Client: The target is a bacterial DUF1330 domain-containing protein: MSAFLIFHGTIIDADKFSEYAQAVPATLSPFDGSITLRGKADSVLCGKHQHAIIASLRFPDLQSAHGWYHSPAYQALIPKRDQAADFTVISYEALD

The starting antibody Fv, numbered sequentially along each chain, is: VH: EVQLVESGGGLVQPGGSLRLSCAASGFTISDYYIHWVRQAPGKGLEWVAAISASSGRIYYADSVKGRFTISADTSKNTAYLQMNSLRAEDTAVYYCSRFDYATQDSVWGQGTLVTVSS VL: DIQMTQSPSSLSASVGDRVTITCRASQDIVKALAWYQQKPGKAPKLLIYSADKLKSGVPSRFSGSRSGTDFTLTISSLQPEDFATYYCQQNEGYVWTFGQGTKVEIK

Consultant: Every structure and binding effect discussed here is computed rather than measured.

Client: With heavy R57K, does the binder become less sticky toward the target?

Consultant: No, it is predicted to become stickier. In CDR-H2, lysine keeps arginine's packing and salt bridge with target Asp32, while heavy Tyr33 gains packing on target Asp61. Either positive side chain suits that acidic loop, so the advantage is not obvious. This variant becomes the incumbent.

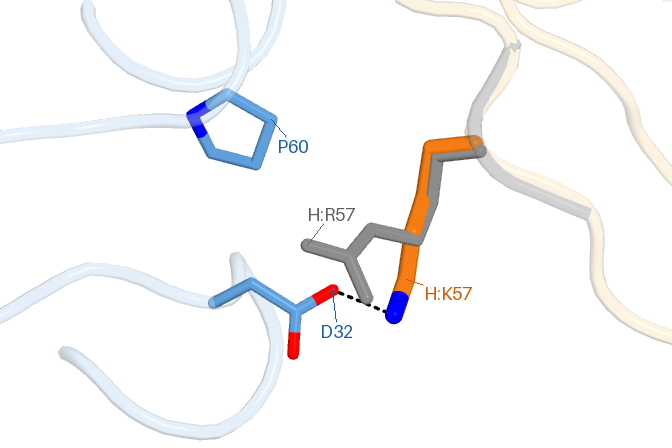
Heavy R57K beside target Asp32 and Pro60, with the old side chain gray, the new orange and the target blue. These views use one predicted model apiece and draw its polar contacts as dashes; the discussion ignores those that don't recur across predictions.

Client: Does heavy K57R/Y101L/S106A with light V30Y bind more tightly than the incumbent?

Consultant: No, much less tightly in the prediction, with no reliable placement. Heavy Tyr101 in CDR-H3 lies against target Phe31, Gly67 and Pro72, and leucine may not replace its broad ring. Light Val30 touches target Ala73, heavy Ser106 has no stable contact, and arginine already worked at heavy 57.

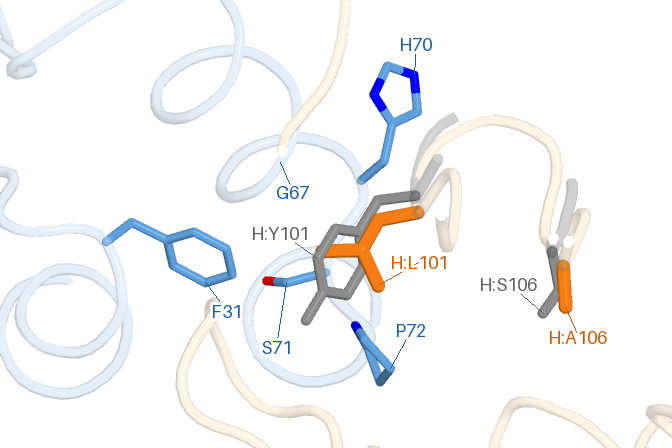
Heavy Y101L/S106A near target Phe31, Gly67 and Pro72.

Client: Does heavy Y59F with light S50R outperform the incumbent?

Consultant: No, it is predicted to underperform badly, without a dependable pose. Heavy Tyr59 only grazes target Pro30 and Asp32, and light Ser50 grazes target Pro72. A long, charged arginine may fit poorly beside proline, though the lost tyrosine hydroxyl could also matter.

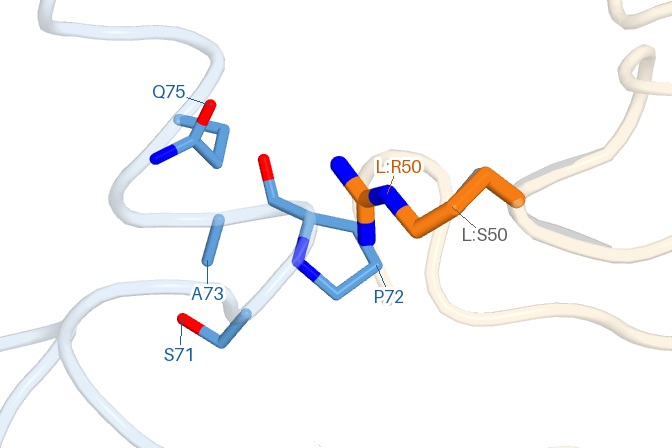
Light S50R, overlaid on the earlier pose, near target Pro72 and Ala73.

Client: Is binding lower or higher after heavy Y33F/Y59D?

Consultant: Far lower, as modelled, and the pose is uncertain. Heavy Tyr33 in CDR-H1 hydrogen-bonds to target Asp61 and Ser64, which phenylalanine's side chain cannot do. Aspartate at heavy 59 may also repel target Asp32.

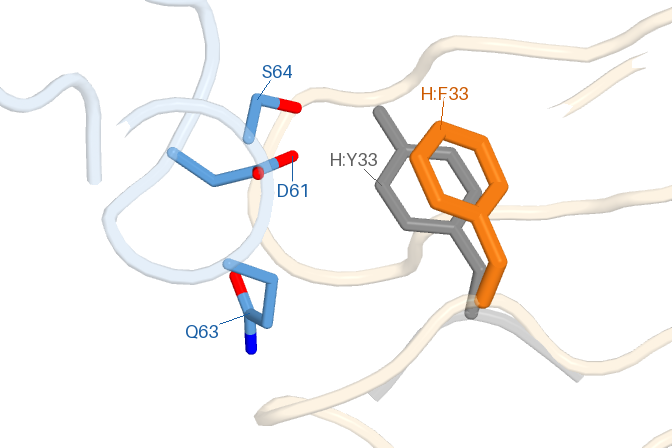
Heavy Y33F, overlaid on the earlier pose, near target Asp61, Gln63 and Ser64.

Client: Gain, loss or no change from light V30F/Y94F?

Consultant: A large predicted gain, giving a new incumbent. In CDR-L1, light Phe30 extends valine's contact with target Ala73 to Pro72 and Ala76. In CDR-L3, light Phe94 still rests on target Phe31 and Ser64 but loses the hydrogen bond to Gln63's backbone. Wider nonpolar coverage may outweigh this and some contacts lost elsewhere, though neither mutation is isolated.

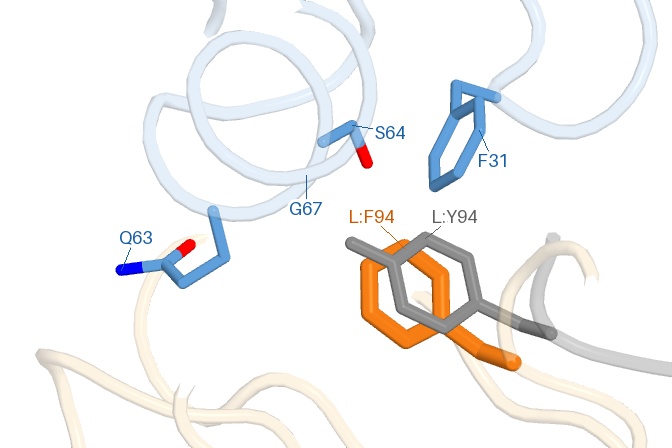
Light Y94F beside target Phe31, Gln63 and Ser64.

Client: Does heavy S52T with light E92V make the binder less sticky?

Consultant: Yes, much less sticky by prediction, with no settled pose. Heavy Ser52 hydrogen-bonds to target Asp61, and light Glu92 lies against target Pro30. Both replacements branch near the backbone and might crowd their loops.

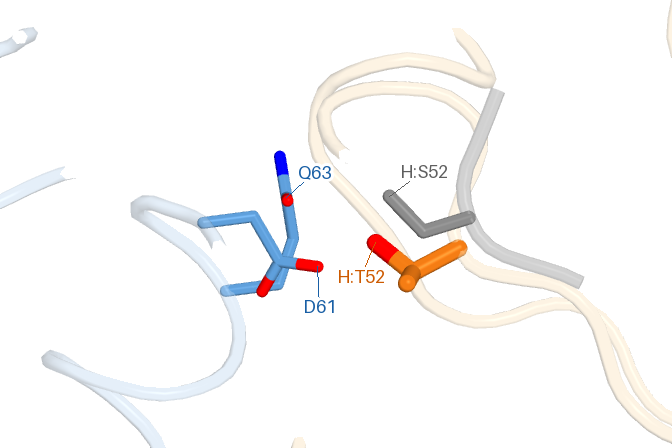
Heavy S52T, overlaid on the earlier pose, near target Asp61 and Gln63.

Client: Does heavy S52G/A102V with light S50V/E92N bind more tightly than the incumbent?

Consultant: Yes, more tightly in the model, and it takes over. Light Val50 in CDR-L2 packs on target Pro72, which serine only brushed, and heavy Val102 keeps the contact with target His70. Heavy Gly52 gives up the bond to target Asp61, and light Asn92 merely skims target Pro30, so neither old contact seems essential. Heavy Lys57 and Tyr59 also gain packing on target Asp32.

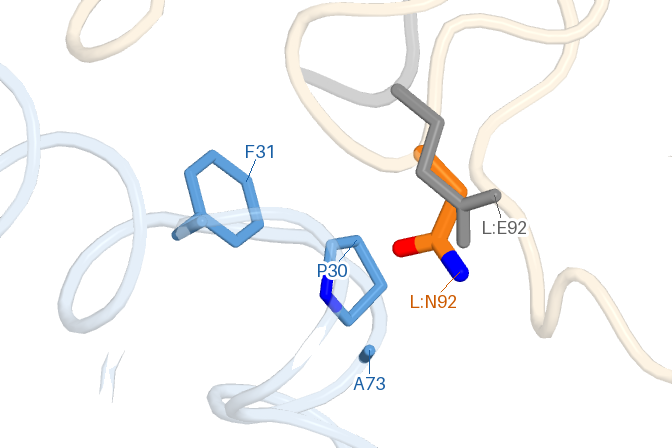
Light E92N near target Pro30, Phe31 and Ala73.

Client: Does light F30Y/G93R outperform the incumbent?

Consultant: No, it underperforms by a wide predicted margin. Light Tyr30 keeps the contact with target Ala73. Light Arg93 presses on target Pro30, which glycine hardly reached, while heavy Lys57 loses packing on target Asp32. Replacing flexible glycine may strain CDR-L3.

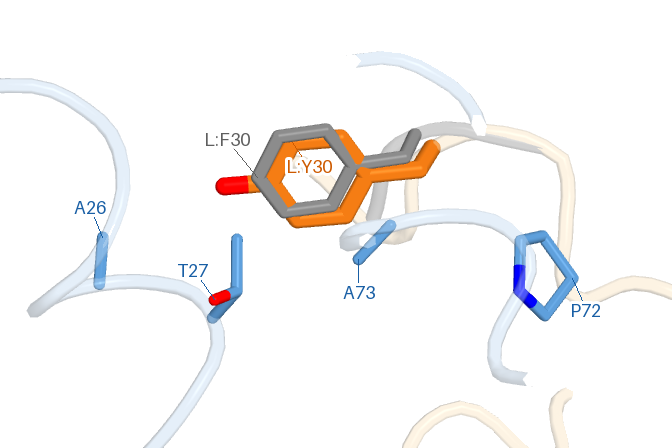
Light F30Y near target Thr27, Pro72 and Ala73.

Client: Is binding lower or higher after heavy D31S/Y101S/V102A with light F30Q?

Consultant: Much lower, as computed. Heavy Ser101 loses tyrosine's packing on target Phe31 and Gly67, and heavy Ala102 scarcely reaches target His70. Shrinking both probably leaves that helix poorly covered. Light Gln30 still contacts target Ala73, and heavy 31 stays marginal.

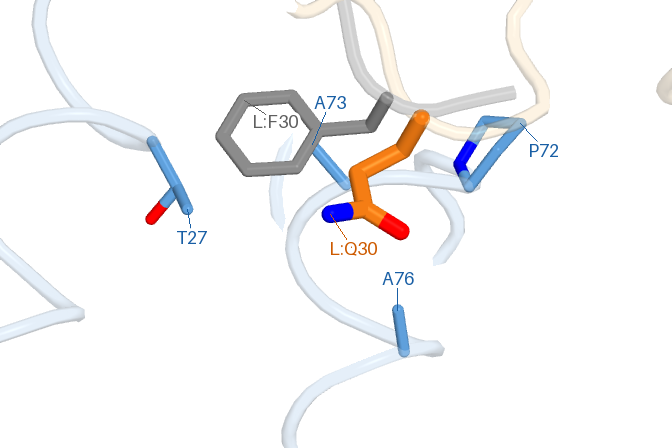
Light F30Q near target Pro72, Ala73 and Ala76.

Client: Gain, loss or no change from heavy S54L/S55E with light F30V/K31Y?

Consultant: A large predicted loss. Heavy Ser54 and Ser55 give up hydrogen bonds to target Gln63 and Asp61, and their replacements reach only Met1. Glutamate near that aspartate is probably unwelcome too. Light Val30 keeps target Ala73 and light Tyr31 picks up Ala76, apparently without compensating.

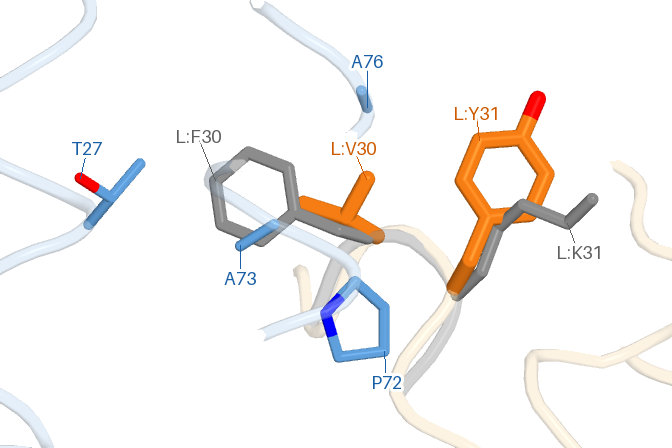
Light F30V/K31Y near target Pro72, Ala73 and Ala76.

Client: With heavy S30R/D31N/S55T and light K31L, is the binder less sticky?

Consultant: Yes, it is expected to be far less sticky, and the contacts do not really explain why. Heavy Thr55 preserves the bond to target Asp61, heavy Arg30 adds a backbone hydrogen bond to target Gln63, and position 31 stays peripheral in both chains. Only heavy Lys57's packing on target Asp32 disappears.

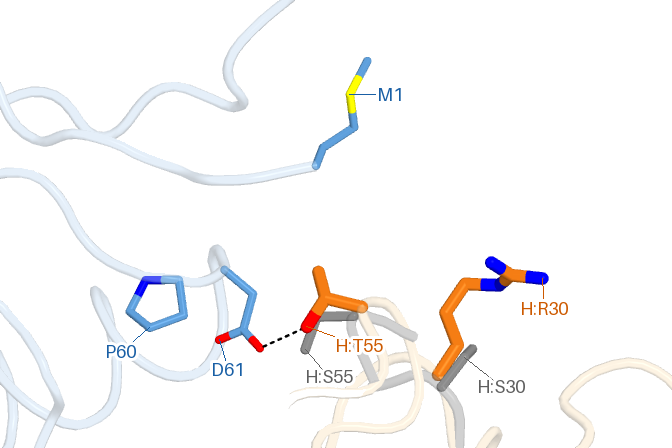
Heavy S55T/S30R near target Met1, Pro60 and Asp61.

Client: Does heavy Y33K/K57V bind more tightly than the incumbent?

Consultant: No, less tightly in the prediction. Heavy Lys33 forms a salt bridge with target Asp61 and still bonds to Ser64, but loses the ring's packing on Asp61 and Gln63. Heavy Val57 retains target Pro60 but forfeits Asp32. The new charge pair apparently does not repay those losses.

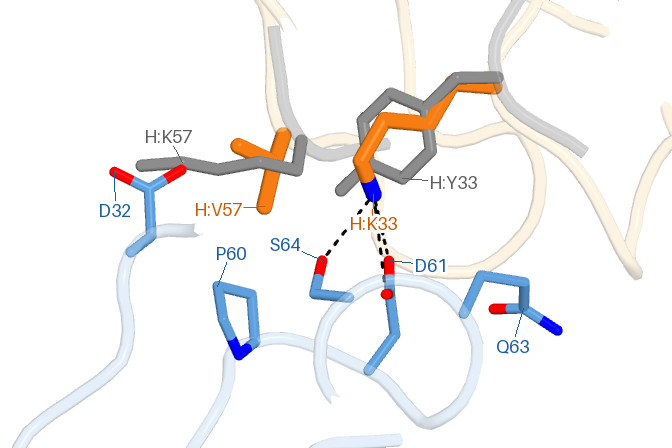
Heavy Y33K/K57V near target Asp32, Asp61 and Ser64.

Client: Does heavy V102Q/Q104W with light F30Y/F94Y outperform the incumbent?

Consultant: Yes, it is predicted to outperform and becomes the incumbent. Heavy Trp104 packs on target Pro72, whereas glutamine only brushed His70, and aromatic rings suit proline well. Light Tyr94 restores the bond to target Gln63's backbone. Heavy Gln102 keeps target His70 and light Tyr30 keeps Ala73, which suggests G93R was the earlier problem. Heavy Tyr59 loses target Asp32 and heavy Tyr33 loses Ser64; no single mutation can be credited.

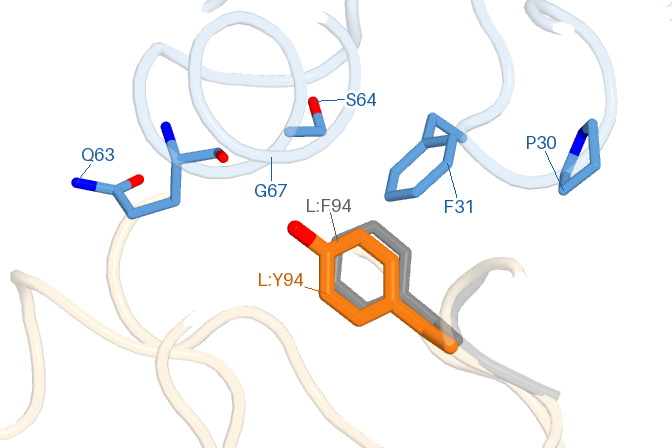
Light F94Y beside target Phe31, Gln63 and Ser64.

Client: Is binding lower or higher after heavy D31N/Y33S with light G93L/Y94S?

Consultant: Far lower in the model, with no trustworthy pose. The serines remove heavy Tyr33's ring from target Asp61 and Gln63, and light Tyr94's from target Phe31 and Ser64, probably hollowing out the interface. The other two positions have only glancing contacts.

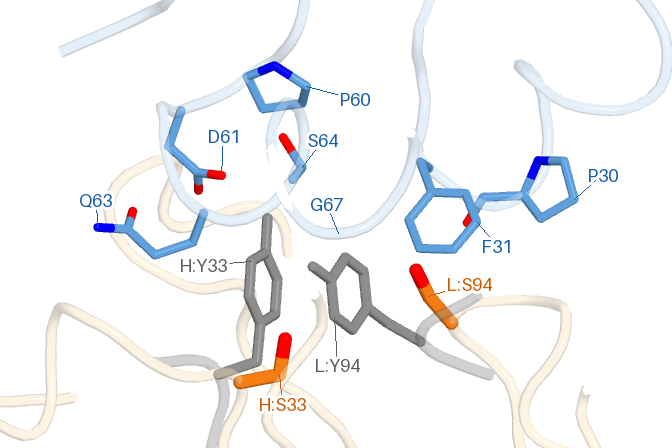
Light Y94S and heavy Y33S, overlaid on the earlier pose, near target Phe31, Asp61 and Gln63.

Client: Gain, loss or no change from heavy S30G/D31E/Y33E/Y101N?

Consultant: A large predicted loss, again without a credible pose. Heavy Glu33 would put negative charge beside target Asp61, and heavy Asn101 lacks the ring that covers target Phe31 and Gly67. Heavy Ser30 bonds to target Gln63 through backbone, which glycine could retain, and heavy Asp31 is peripheral.

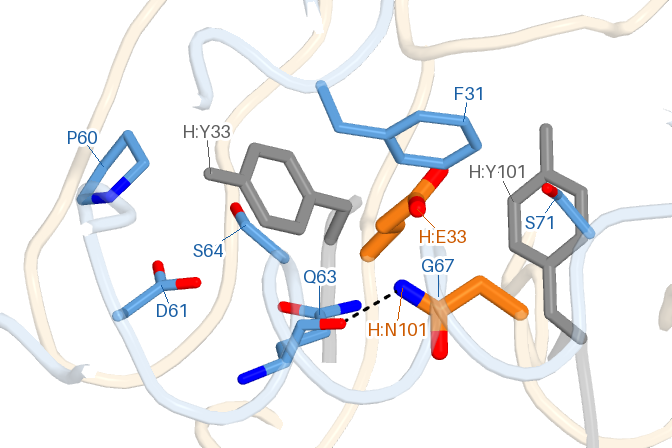
Heavy Y101N/Y33E near target Phe31, Asp61 and Gly67.

Client: Which design is best overall?

Consultant: The one carrying heavy S52G/R57K/A102Q/Q104W and light V30Y/S50V/E92N. It has a confidently modelled interface and far better predicted binding than the start: VH: EVQLVESGGGLVQPGGSLRLSCAASGFTISDYYIHWVRQAPGKGLEWVAAIGASSGKIYYADSVKGRFTISADTSKNTAYLQMNSLRAEDTAVYYCSRFDYQTWDSVWGQGTLVTVSS VL: DIQMTQSPSSLSASVGDRVTITCRASQDIYKALAWYQQKPGKAPKLLIYVADKLKSGVPSRFSGSRSGTDFTLTISSLQPEDFATYYCQQNNGYVWTFGQGTKVEIK

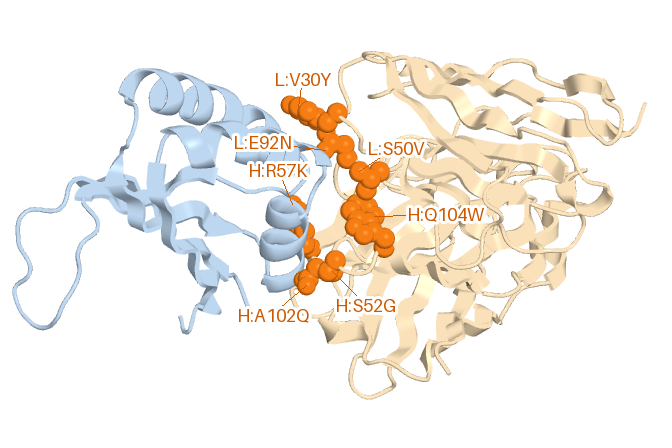
The final complex, target pale blue and binder pale orange, with side chains changed from the start as orange spheres.

Client: What does this target want from a binder?

Consultant: The predictions favor aromatic rings at heavy 33, heavy 101 and light 94, covering target Phe31 and the stretch from Asp61 to Gly67. Tyrosine serves at all three, and phenylalanine also works at light 94. The acidic loops favor heavy Lys57 against target Asp32, while small hydroxyl side chains at heavy 54 and 55 bond to target Gln63 and Asp61. Target Pro72 and Ala73 favor nonpolar cover from heavy Trp104, light Val50 and an aromatic at light 30.

They disfavor shrinking the central rings, placing acids near target Asp32 or Asp61, and adding bulk at light 93. Most of these preferences are inferred from combined mutations.